A nanobody against a bacterial thioredoxin-like protein

The target is a bacterial protein containing a thioredoxin-like fold domain. The site spans a helix bearing both acidic and hydrophobic side chains, the neighbouring strands, part of another helix and a charged loop.

Target sequence: MGIVKIFYKDSCPMCPMAKKLKESLIEKDVGVVDFNVETVEGLAEATFYHVKAVPTVLVEDEKENWLGEWRGNVPHIEEVLTLVNGV

Starting nanobody: QVQLVETGGGLVQPGGSLRLSCTASGFTFSDHKMNWVRQAPGKGLEWLSSIGGSGDRILYADSVKGRFTISRDNAKNTLYLQMNSLQPDDTAVYFCAKARRLPPYGSPWYWGQGTQVTVSS

Predicted structure:
Amino acid sequence: MGIVKIFYKDSCPMCPMAKKLKESLIEKDVGVVDFNVETVEGLAEATFYHVKAVPTVLVEDEKENWLGEWRGNVPHIEEVLTLVNGV
Amino acid sequence: QVQLVETGGGLVQPGGSLRLSCTASGFTFSDHKMNWVRQAPGKGLEWLSSIGGSGDRILYADSVKGRFTISRDNAKNTLYLQMNSLQPDDTAVYFCAKARRLPPYGSPWYWGQGTQVTVSS
């Protein structure tokens, strides 16, 4: 089962949509970890994955292999669920 | 439970070297990227380096590039940081860390307790 990583910052116009996606994924028992890129943890993660825009949504498998991503936009939940459940 | 234990800190003279170790348990070590972070006295946290699970992707902060080398031994569940050309500004508590897999409240990383490195003449 895949895990979702969400990159955001506090002053981000589209990040409320990413927060809604996170809440919906949690309701469906999907593992979601979010990273505020203005923190040390968030900056380190963003640097590792070459995240240059927020929001960014990244999906990986349990071994941290890339499954899919959306950079600078927020996908529909069904697009995310396809990747999370397709492993 | 995830446990990360740093060792190898100590007192060293400027220009000296130290090798830090981080022993990991409670997860499949080779599946996860690992990070080194430090905190100097009275300062915030500073990310230093990251290494992918297989060791195939390595990143350094500009402040340590060329002086520090991250590595891992997946057979021993151990992460390393070789620190060369140490200067007083490198004095800090050094932590290893990994990202959490479950929905977090609080920090998105698991952290070790840290090991003190002191660079002084």
């Amino acid at each position: 089962m895949g895990i979702v990583k969400i990159f955001y910052k506090d002053s981000c116009p589209m990040c409320p949509m990413a927060k809604k996606l996170k809440e919906s994924l949690i309701e469906k028992d999907v593992g979601v970890v979010d990273f505020n890129v203005e923190t040390v943890e968030g900056l380190a993660e963003a640097t590792f994955y070459h995240v240059k825009a927020v929001p960014t949504v990244l999906v990986e498998d349990e071994k941290e292999n890339w499954l899919g991503e959306w950079r600078g936009n927020v996908p529909h939940i069904e697009e995310v669920l396809t990747l999370v459940n397709g492993v | 439970q995830v446990q990360l234990v740093e060792t190898g800190g100590g007192l060293v003279q400027p220009g000296g070297s130290l090798r830090l170790s981080c022993t990991a348990s409670g997860f499949t070590f080779s599946d996860h990227k690992m990070n080194w972070v430090r905190q100097a006295p009275g300062k915030g946290l500073e990310w230093l380096s990251s290494i992918g699970g297989s060791g195939d992707r390595i990143l350094y902060a500009d402040s340590v590039k060329g002086r520090f080398t991250i590595s891992r031994d997946n057979a021993k569940n151990t992460l390393y940081l070789q620190m060369n050309s140490l200067q007083p500004d490198d004095t800090a508590v050094y932590f290893c860390a990994k990202a959490r897999r479950l929905p977090p409240y609080g920090s998105p990383w698991y952290w070790g307790q840290g090991t003190q490195v002191t660079v002084s003449s």

Residues are numbered sequentially along each chain, not by an antibody scheme, and CDR1, CDR2 and CDR3 are the nanobody's variable loops. All structures and binding changes here are computed predictions, not measurements.

1. What does K33N do in the binder's CDR1? Prediction: This mutant is predicted to bind much more weakly than the starting design. The original Lys33 forms a salt bridge with target Glu45, lies against target Phe48 and Tyr49, and hydrogen-bonds through its backbone to target Glu64. With asparagine, the binder cannot be placed reliably. A short, neutral side chain probably cannot replace lysine's combination of reach and positive charge.

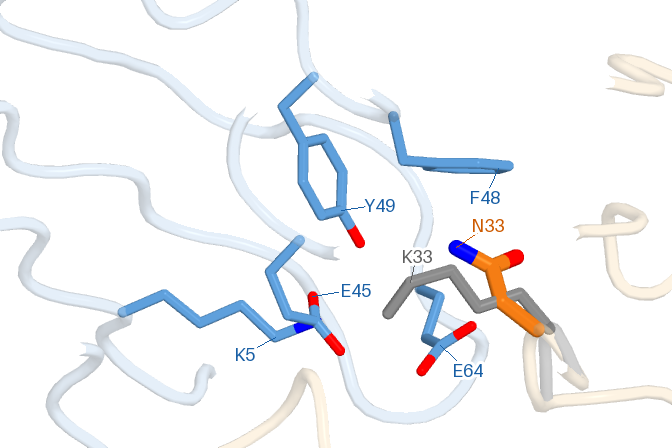
K33N is overlaid on the earlier design's pose near target Glu45, Phe48 and Tyr49, with the old side chain gray, the new one orange and target residues blue. These views use one predicted model apiece and draw its polar contacts as dashes; the text follows the consensus of the predictions, so the two can differ.

2. How do H32Y, P103T and P108S fare together? Prediction: Predicted binding is greatly reduced. In the starting binder, His32 rests on target Glu64, Pro103 grazes target Val32, and Pro108 sits against target Phe35 and Glu41. The mutant has no dependable pose, and the loss cannot be assigned to any one edit.

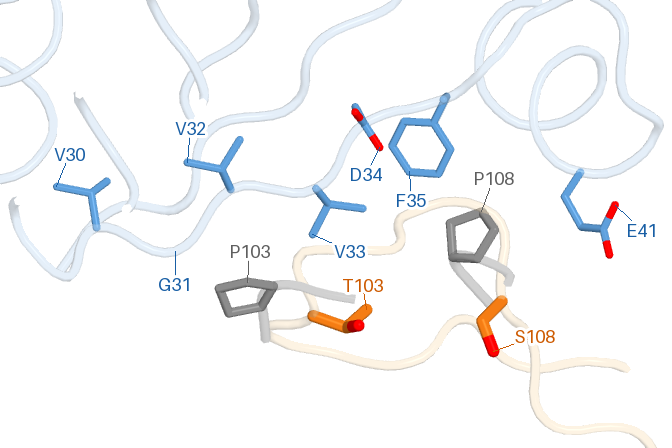
P108S and P103T are shown with target Val32, Phe35 and Glu41.

3. What follows from W109L in CDR3? Prediction: The predicted effect is strongly negative. Binder Trp109 lies across Glu41, Ala44 and Glu45 of the target helix and hydrogen-bonds to Glu45. Leucine has neither the broad ring nor its hydrogen-bond donor, which may explain why no convincing complex emerges.

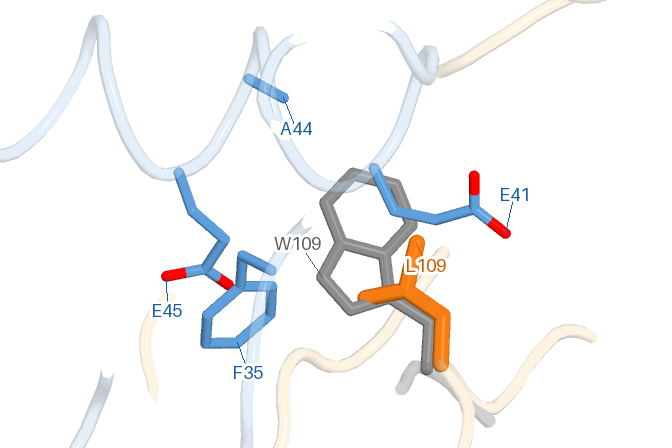
W109L is overlaid on the earlier pose beside target Glu41, Ala44 and Glu45.

4. What is the effect of G52S in CDR2? Prediction: The mutant is predicted to bind more tightly and becomes the current lead. Serine, like the glycine before it, only brushes target Phe48, while binder Trp111 gains a contact with target Val40 elsewhere. The local contacts do not explain the gain, though serine might steady the loop.

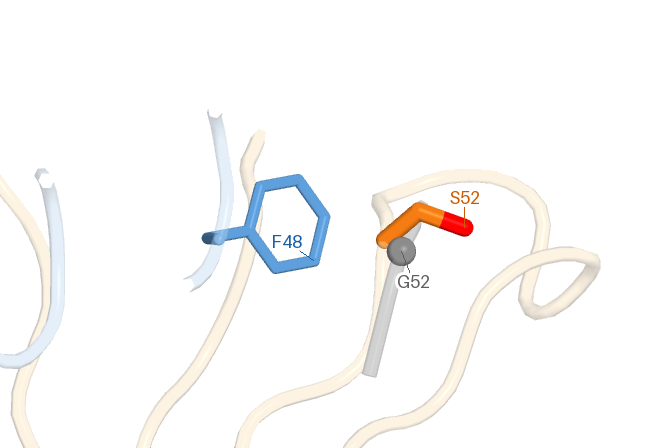
G52S is shown beside target Phe48.

5. How does P104G in CDR3 compare with the current lead? Prediction: It is predicted to be highly deleterious. Binder Pro104 lightly touches target Lys22, Ile26 and Asp34, whereas glycine keeps no consistent contact. Binder Lys33 gains a salt bridge to target Glu64, but binder Pro108 leaves target Phe35, and binder Trp109 loses its packing and hydrogen bond with target Glu45. Glycine's flexibility may unsettle the rest of CDR3.

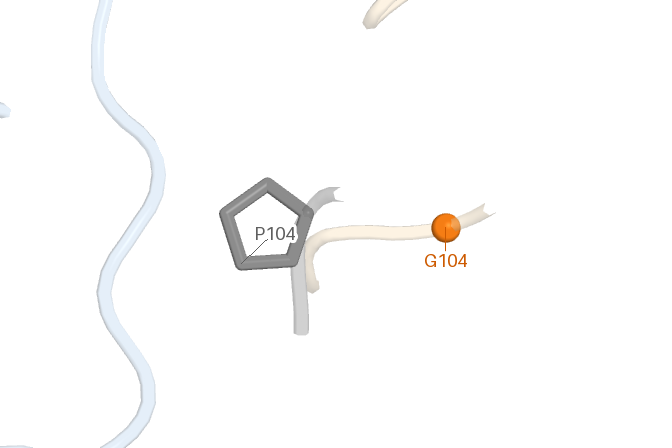
P104G is shown with the earlier binder overlaid on the new pose.

6. What happens when R57K, L59R and L102I are combined? Prediction: Much weaker binding is predicted. In CDR2, binder Arg57 hydrogen-bonds to target His50 and the backbone of target Phe48. The new Arg59 takes over these bonds, leaving Lys57 simply resting on that phenylalanine. In CDR3, Ile102 loses leucine's faint contact with target Val32 and Val33. Binder Trp109 also parts from target Glu45, and binder Trp111 from target Val40. These losses along the helix may matter most, but no single edit can be blamed.

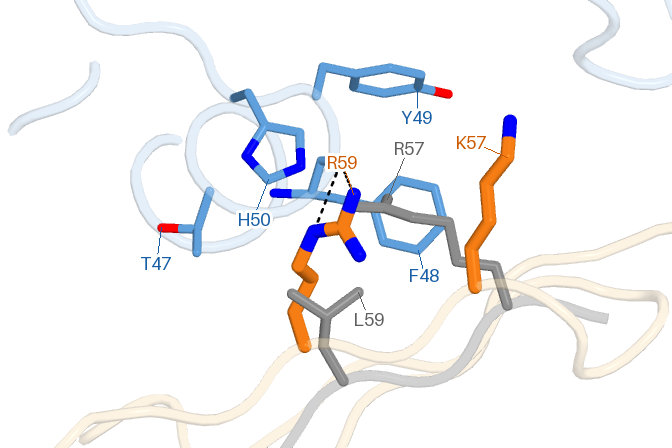
L59R and R57K are shown with target Thr47, Phe48 and His50.

7. What comes of D31E in CDR1? Prediction: Predicted binding is reduced. Both aspartate and glutamate lie against target Lys63, so the contacts offer no clear explanation. Since the charge is preserved, the longer side chain may simply fit less well.

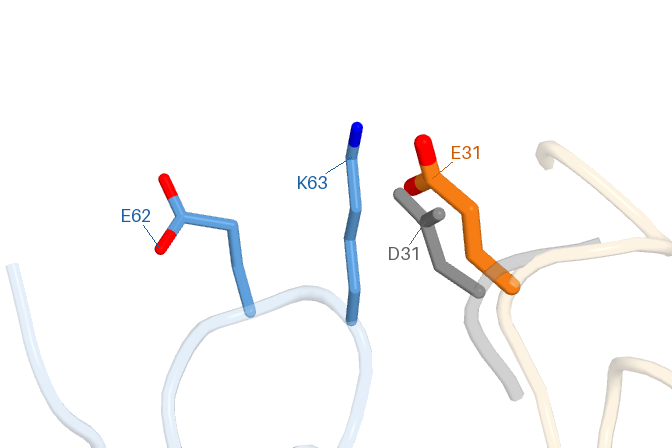
D31E is shown near target Glu62 and Lys63.

8. How does the binder respond to P108V? Prediction: The predicted effect is large and negative. Binder Pro108 nestles against target Phe35 and Glu41, and with valine the binding arrangement becomes uncertain. Valine is also hydrophobic, so proline's ring shape or its restraint on the CDR3 backbone is probably what counts.

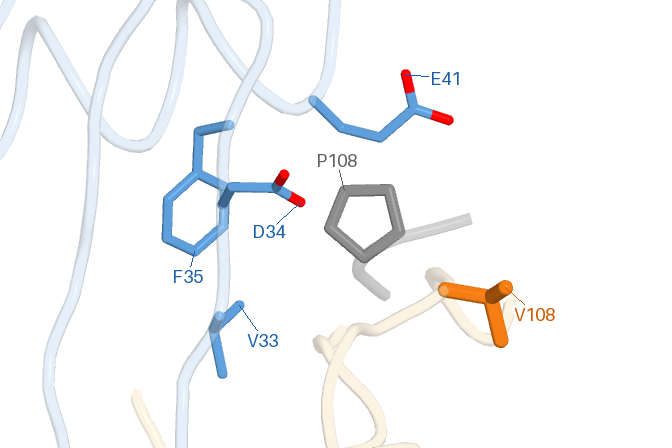
P108V is shown with target Phe35 and Glu41.

9. What do R57K, P103L and P104Q do as a set? Prediction: Predicted binding is improved, and all three pass into the current lead. Binder Lys57 keeps arginine's hydrogen bonds to target Phe48 and His50, though it no longer packs against the histidine. Where binder Pro103 skimmed target Ile26 and Val32, Leu103 contacts target Val33 and uses its backbone to hydrogen-bond with target Lys22 and Val32. Binder Gln104 stays peripheral, near target Lys22 and Ile26, and binder Trp111 loses target Val40. This mutant alone cannot show which edit helps.

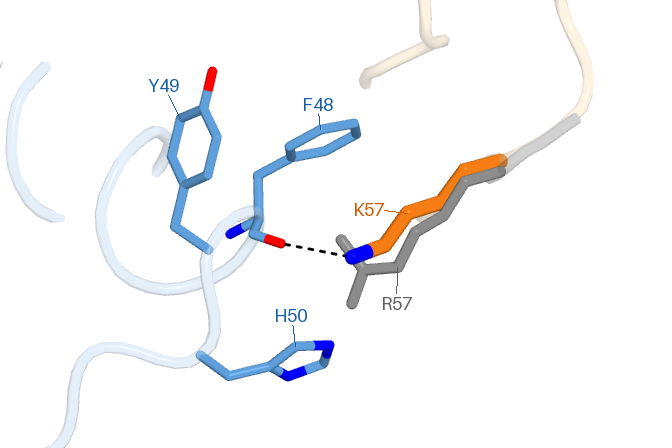
R57K is shown beside target Phe48, Tyr49 and His50.

10. What does the charge reversal D31K do? Prediction: The mutant is predicted to bind far more weakly. Binder residue 31 still touches target Lys63, but now sets one positive side chain against another. Repulsion is the likely cause.

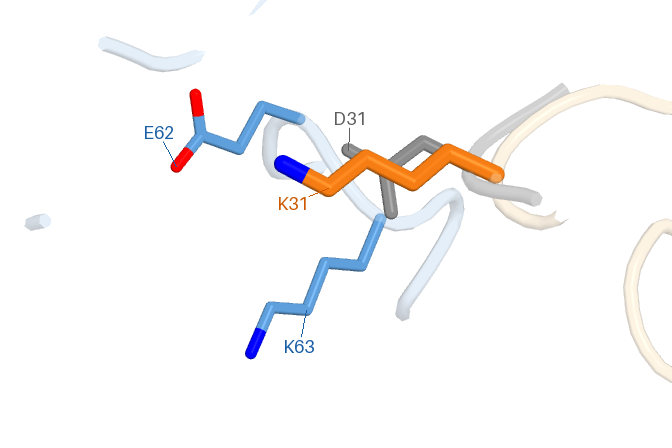
D31K is shown near target Glu62 and Lys63.

11. What if L103P returns proline to this CDR3 position? Prediction: The edit is predicted to be beneficial and joins the current lead. Leucine's backbone hydrogen bonds give way to proline packing against target Ile26 and Val32. Elsewhere, binder Asp31 and Arg101 gain salt bridges to target Lys63 and Glu64 respectively, and binder Trp111 regains target Val40. Proline may shape the loop so that the whole binder seats better. The gain in mutant 9 therefore probably comes from R57K, P104Q or both.

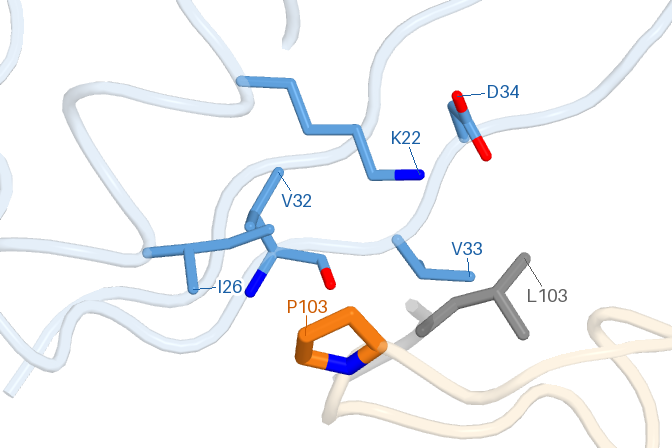
L103P is shown with target Lys22, Ile26, Val32 and Val33.

12. How does L102Y fare in CDR3? Prediction: Predicted binding is essentially unchanged, and the current lead keeps leucine. Binder Leu102 makes only glancing contact with target Gly31 and Val32, while tyrosine settles against Gly31. Extra packing at this edge of the site seems to add little.

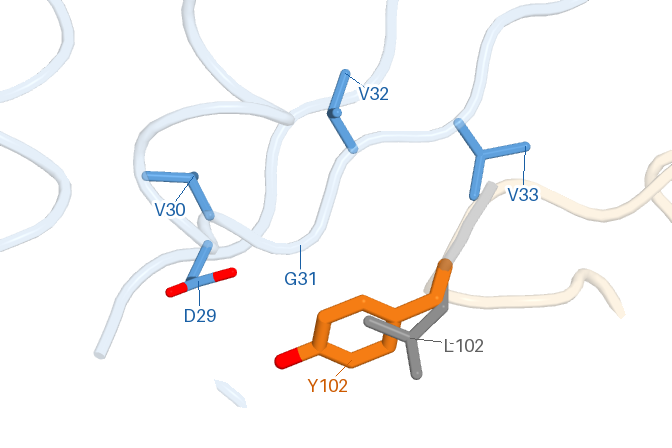
L102Y is shown near target Gly31 and Val32.

13. What is the result of R100G in CDR3? Prediction: Predicted binding falls sharply. Arginine and glycine alike scarcely reach target Val33, so direct contact does not account for it. However, binder Arg101 loses a backbone hydrogen bond with target Val32, binder Pro103 leaves target Ile26, and binder Asp31 leaves target Lys63. The Arg100 side chain may help hold its loop in shape.

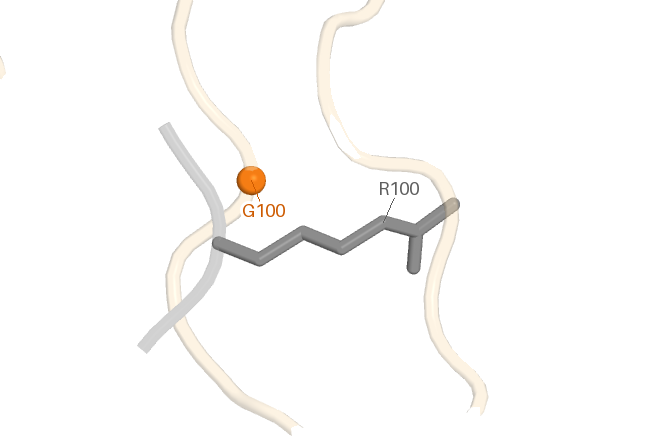
R100G is shown in close-up on the binder.

14. What does an aromatic ring do in K33Y? Prediction: The edit is predicted to be strongly deleterious. Tyrosine keeps the contacts with target Phe48, Tyr49 and Glu64, but meets target Glu45 with a hydrogen bond and packing instead of a salt bridge. Binder Asp31 also loses its salt bridge, binder Ala99 its contact with target Phe35, and binder Arg101 its backbone bond to target Val32. Together with K33N, this suggests that the position needs a positive charge.

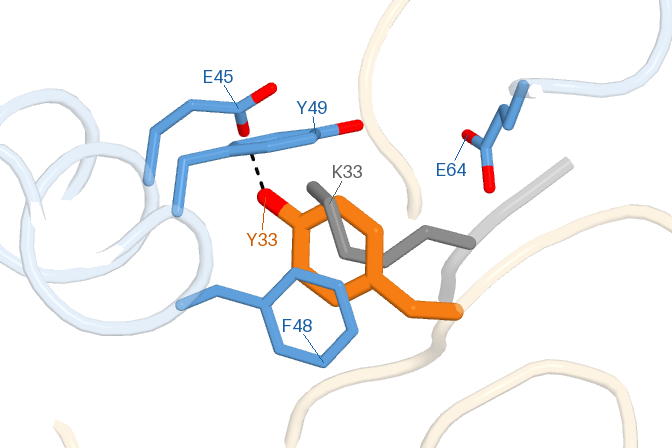
K33Y is shown with target Glu45, Phe48, Tyr49 and Glu64.

15. How do K57N, R101L and W109L behave together? Prediction: The mutant is predicted to bind much more weakly. In the current lead, Lys57 holds target Phe48, Arg101 reaches target Ile3, Val32, Glu62 and Glu64, and Trp109 covers the target helix. No trustworthy pose remains after the edits. W109L could be sufficient, given mutant 3, so little can be concluded about the other two.

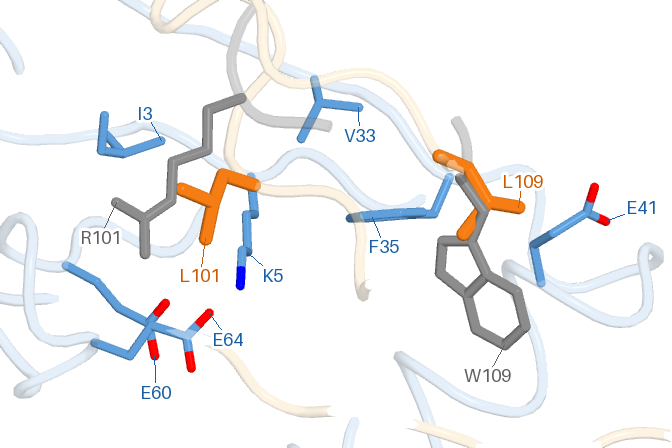
R101L and W109L are overlaid on the earlier pose near target Ile3, Phe35, Glu41 and Glu64.

16. What happens with the uncharged side chain of D31L? Prediction: The predicted effect is negative. Leucine still lies against target Lys63 but cannot form aspartate's salt bridge, and binder Arg101 stops packing against target Glu62. Across the edits at binder position 31, a short acid appears to suit the target lysine best.

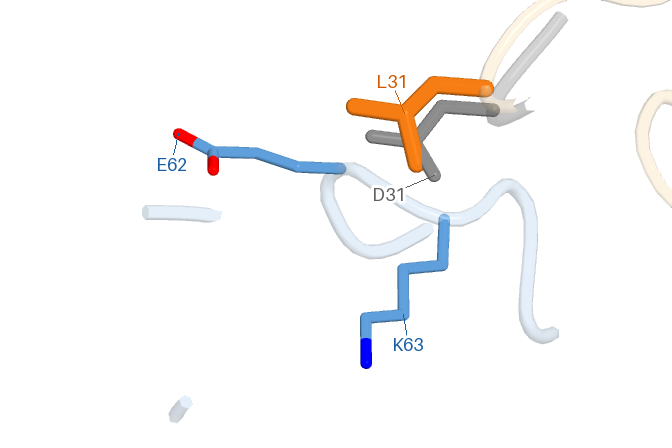
D31L is shown near target Glu62 and Lys63.

17. What does A99V change in CDR3? Prediction: Predicted binding is greatly reduced. Valine keeps alanine's contact with target Phe35 and adds target Val33. Yet binder Asp31 loses its salt bridge, and the hydrogen bonds from binder Arg101 to target Val32 and from binder Trp109 to target Glu45 disappear. The branched side chain may act as a wedge in a space sized for alanine.

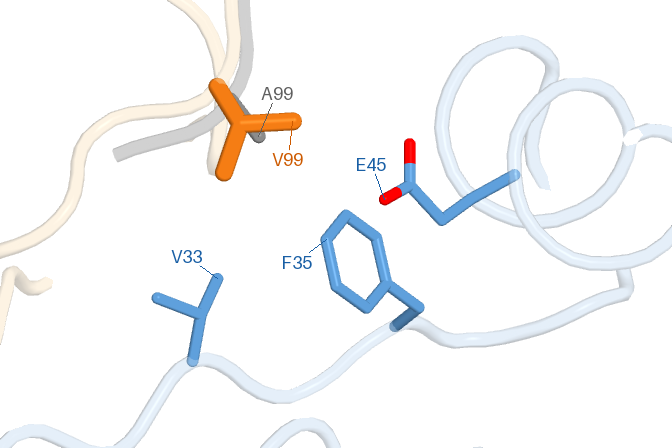
A99V is shown with target Val33, Phe35 and Glu45.

18. How does R101V compare with the current lead? Prediction: Weaker binding is predicted. Valine keeps target Ile3 and picks up target Gly31, but gives up arginine's hydrogen bonds to the target backbone at Val32 and Glu62 and its salt bridge to target Glu64. Binder Asp31, Ala99 and Pro103 also lose interactions, and binder Lys33 ends up near the like-charged target Lys5. Arginine probably suits this spot because its long stem packs while its tip reaches the acidic residues.

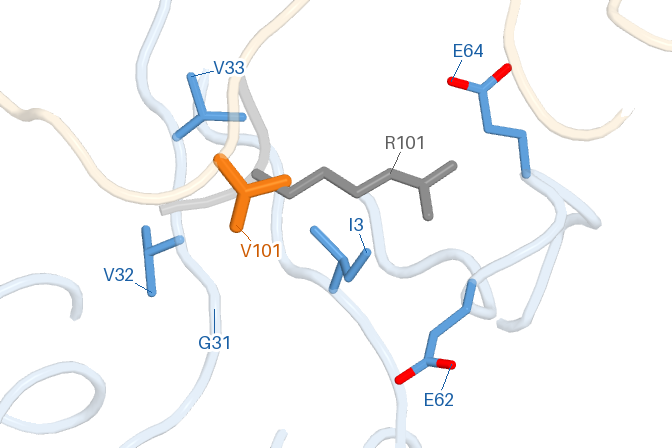
R101V is shown with target Ile3, Gly31, Glu62 and Glu64.

19. What is the effect of R100V? Prediction: It is predicted to be highly deleterious. Valine sits more firmly against target Val33 than arginine does, but binder Asp31 loses its salt bridge, binder Ala99 leaves target Phe35, and binder Arg101 loses its backbone bond to target Val32. As with glycine, the losses lie elsewhere, suggesting a supporting role for Arg100.

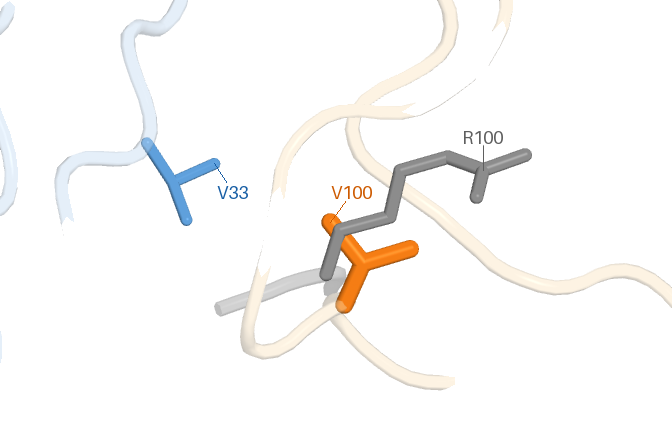
R100V is shown beside target Val33.

The best design overall is mutant 11, which differs from the start by G52S, R57K and P104Q. It is predicted to bind much more tightly than the start, and its interface is modelled with confidence.

Final nanobody: QVQLVETGGGLVQPGGSLRLSCTASGFTFSDHKMNWVRQAPGKGLEWLSSISGSGDKILYADSVKGRFTISRDNAKNTLYLQMNSLQPDDTAVYFCAKARRLPQYGSPWYWGQGTQVTVSS

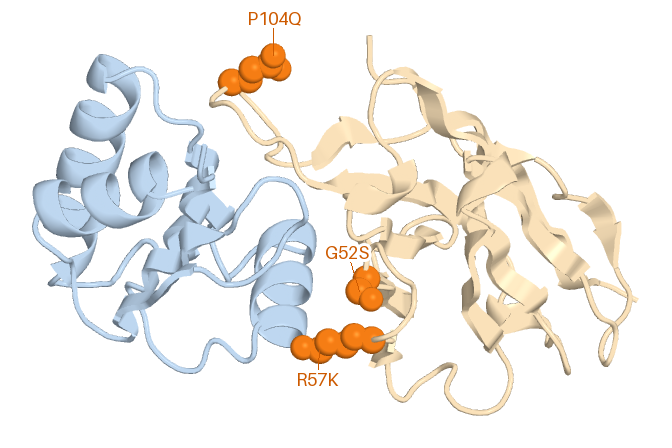
The whole final complex is shown with the target pale blue, the binder pale orange and the side chains that differ from the start as orange spheres.

What does this target want from a binder? Along the target helix and adjacent Phe35, the predictions favor a positive Lys33 facing target Glu45, a broad, hydrogen-bonding Trp109, a rigid Pro108 and a small Ala99. The binder's framework residues Leu45, Trp47 and Trp111 add hydrophobic cover over target Val40 and Ala44, while its Ser50, Lys57 and Leu59 surround target Phe48. At the target's charged loop, they favor complementary charges, with binder Asp31 opposite Lys63 and binder Arg101 opposite Glu64.

The predictions also favor Ser52, Arg100 and Pro103 in the binder, perhaps for loop shape, and support Lys57 and Gln104 only as a pair. Binder position 102 accepts leucine or tyrosine. They argue against removing the paired charges, placing lysine at 31, adding bulk at 99, or putting glycine at 100 or 104. An added local contact is a poor trade when salt bridges and hydrogen bonds are lost elsewhere.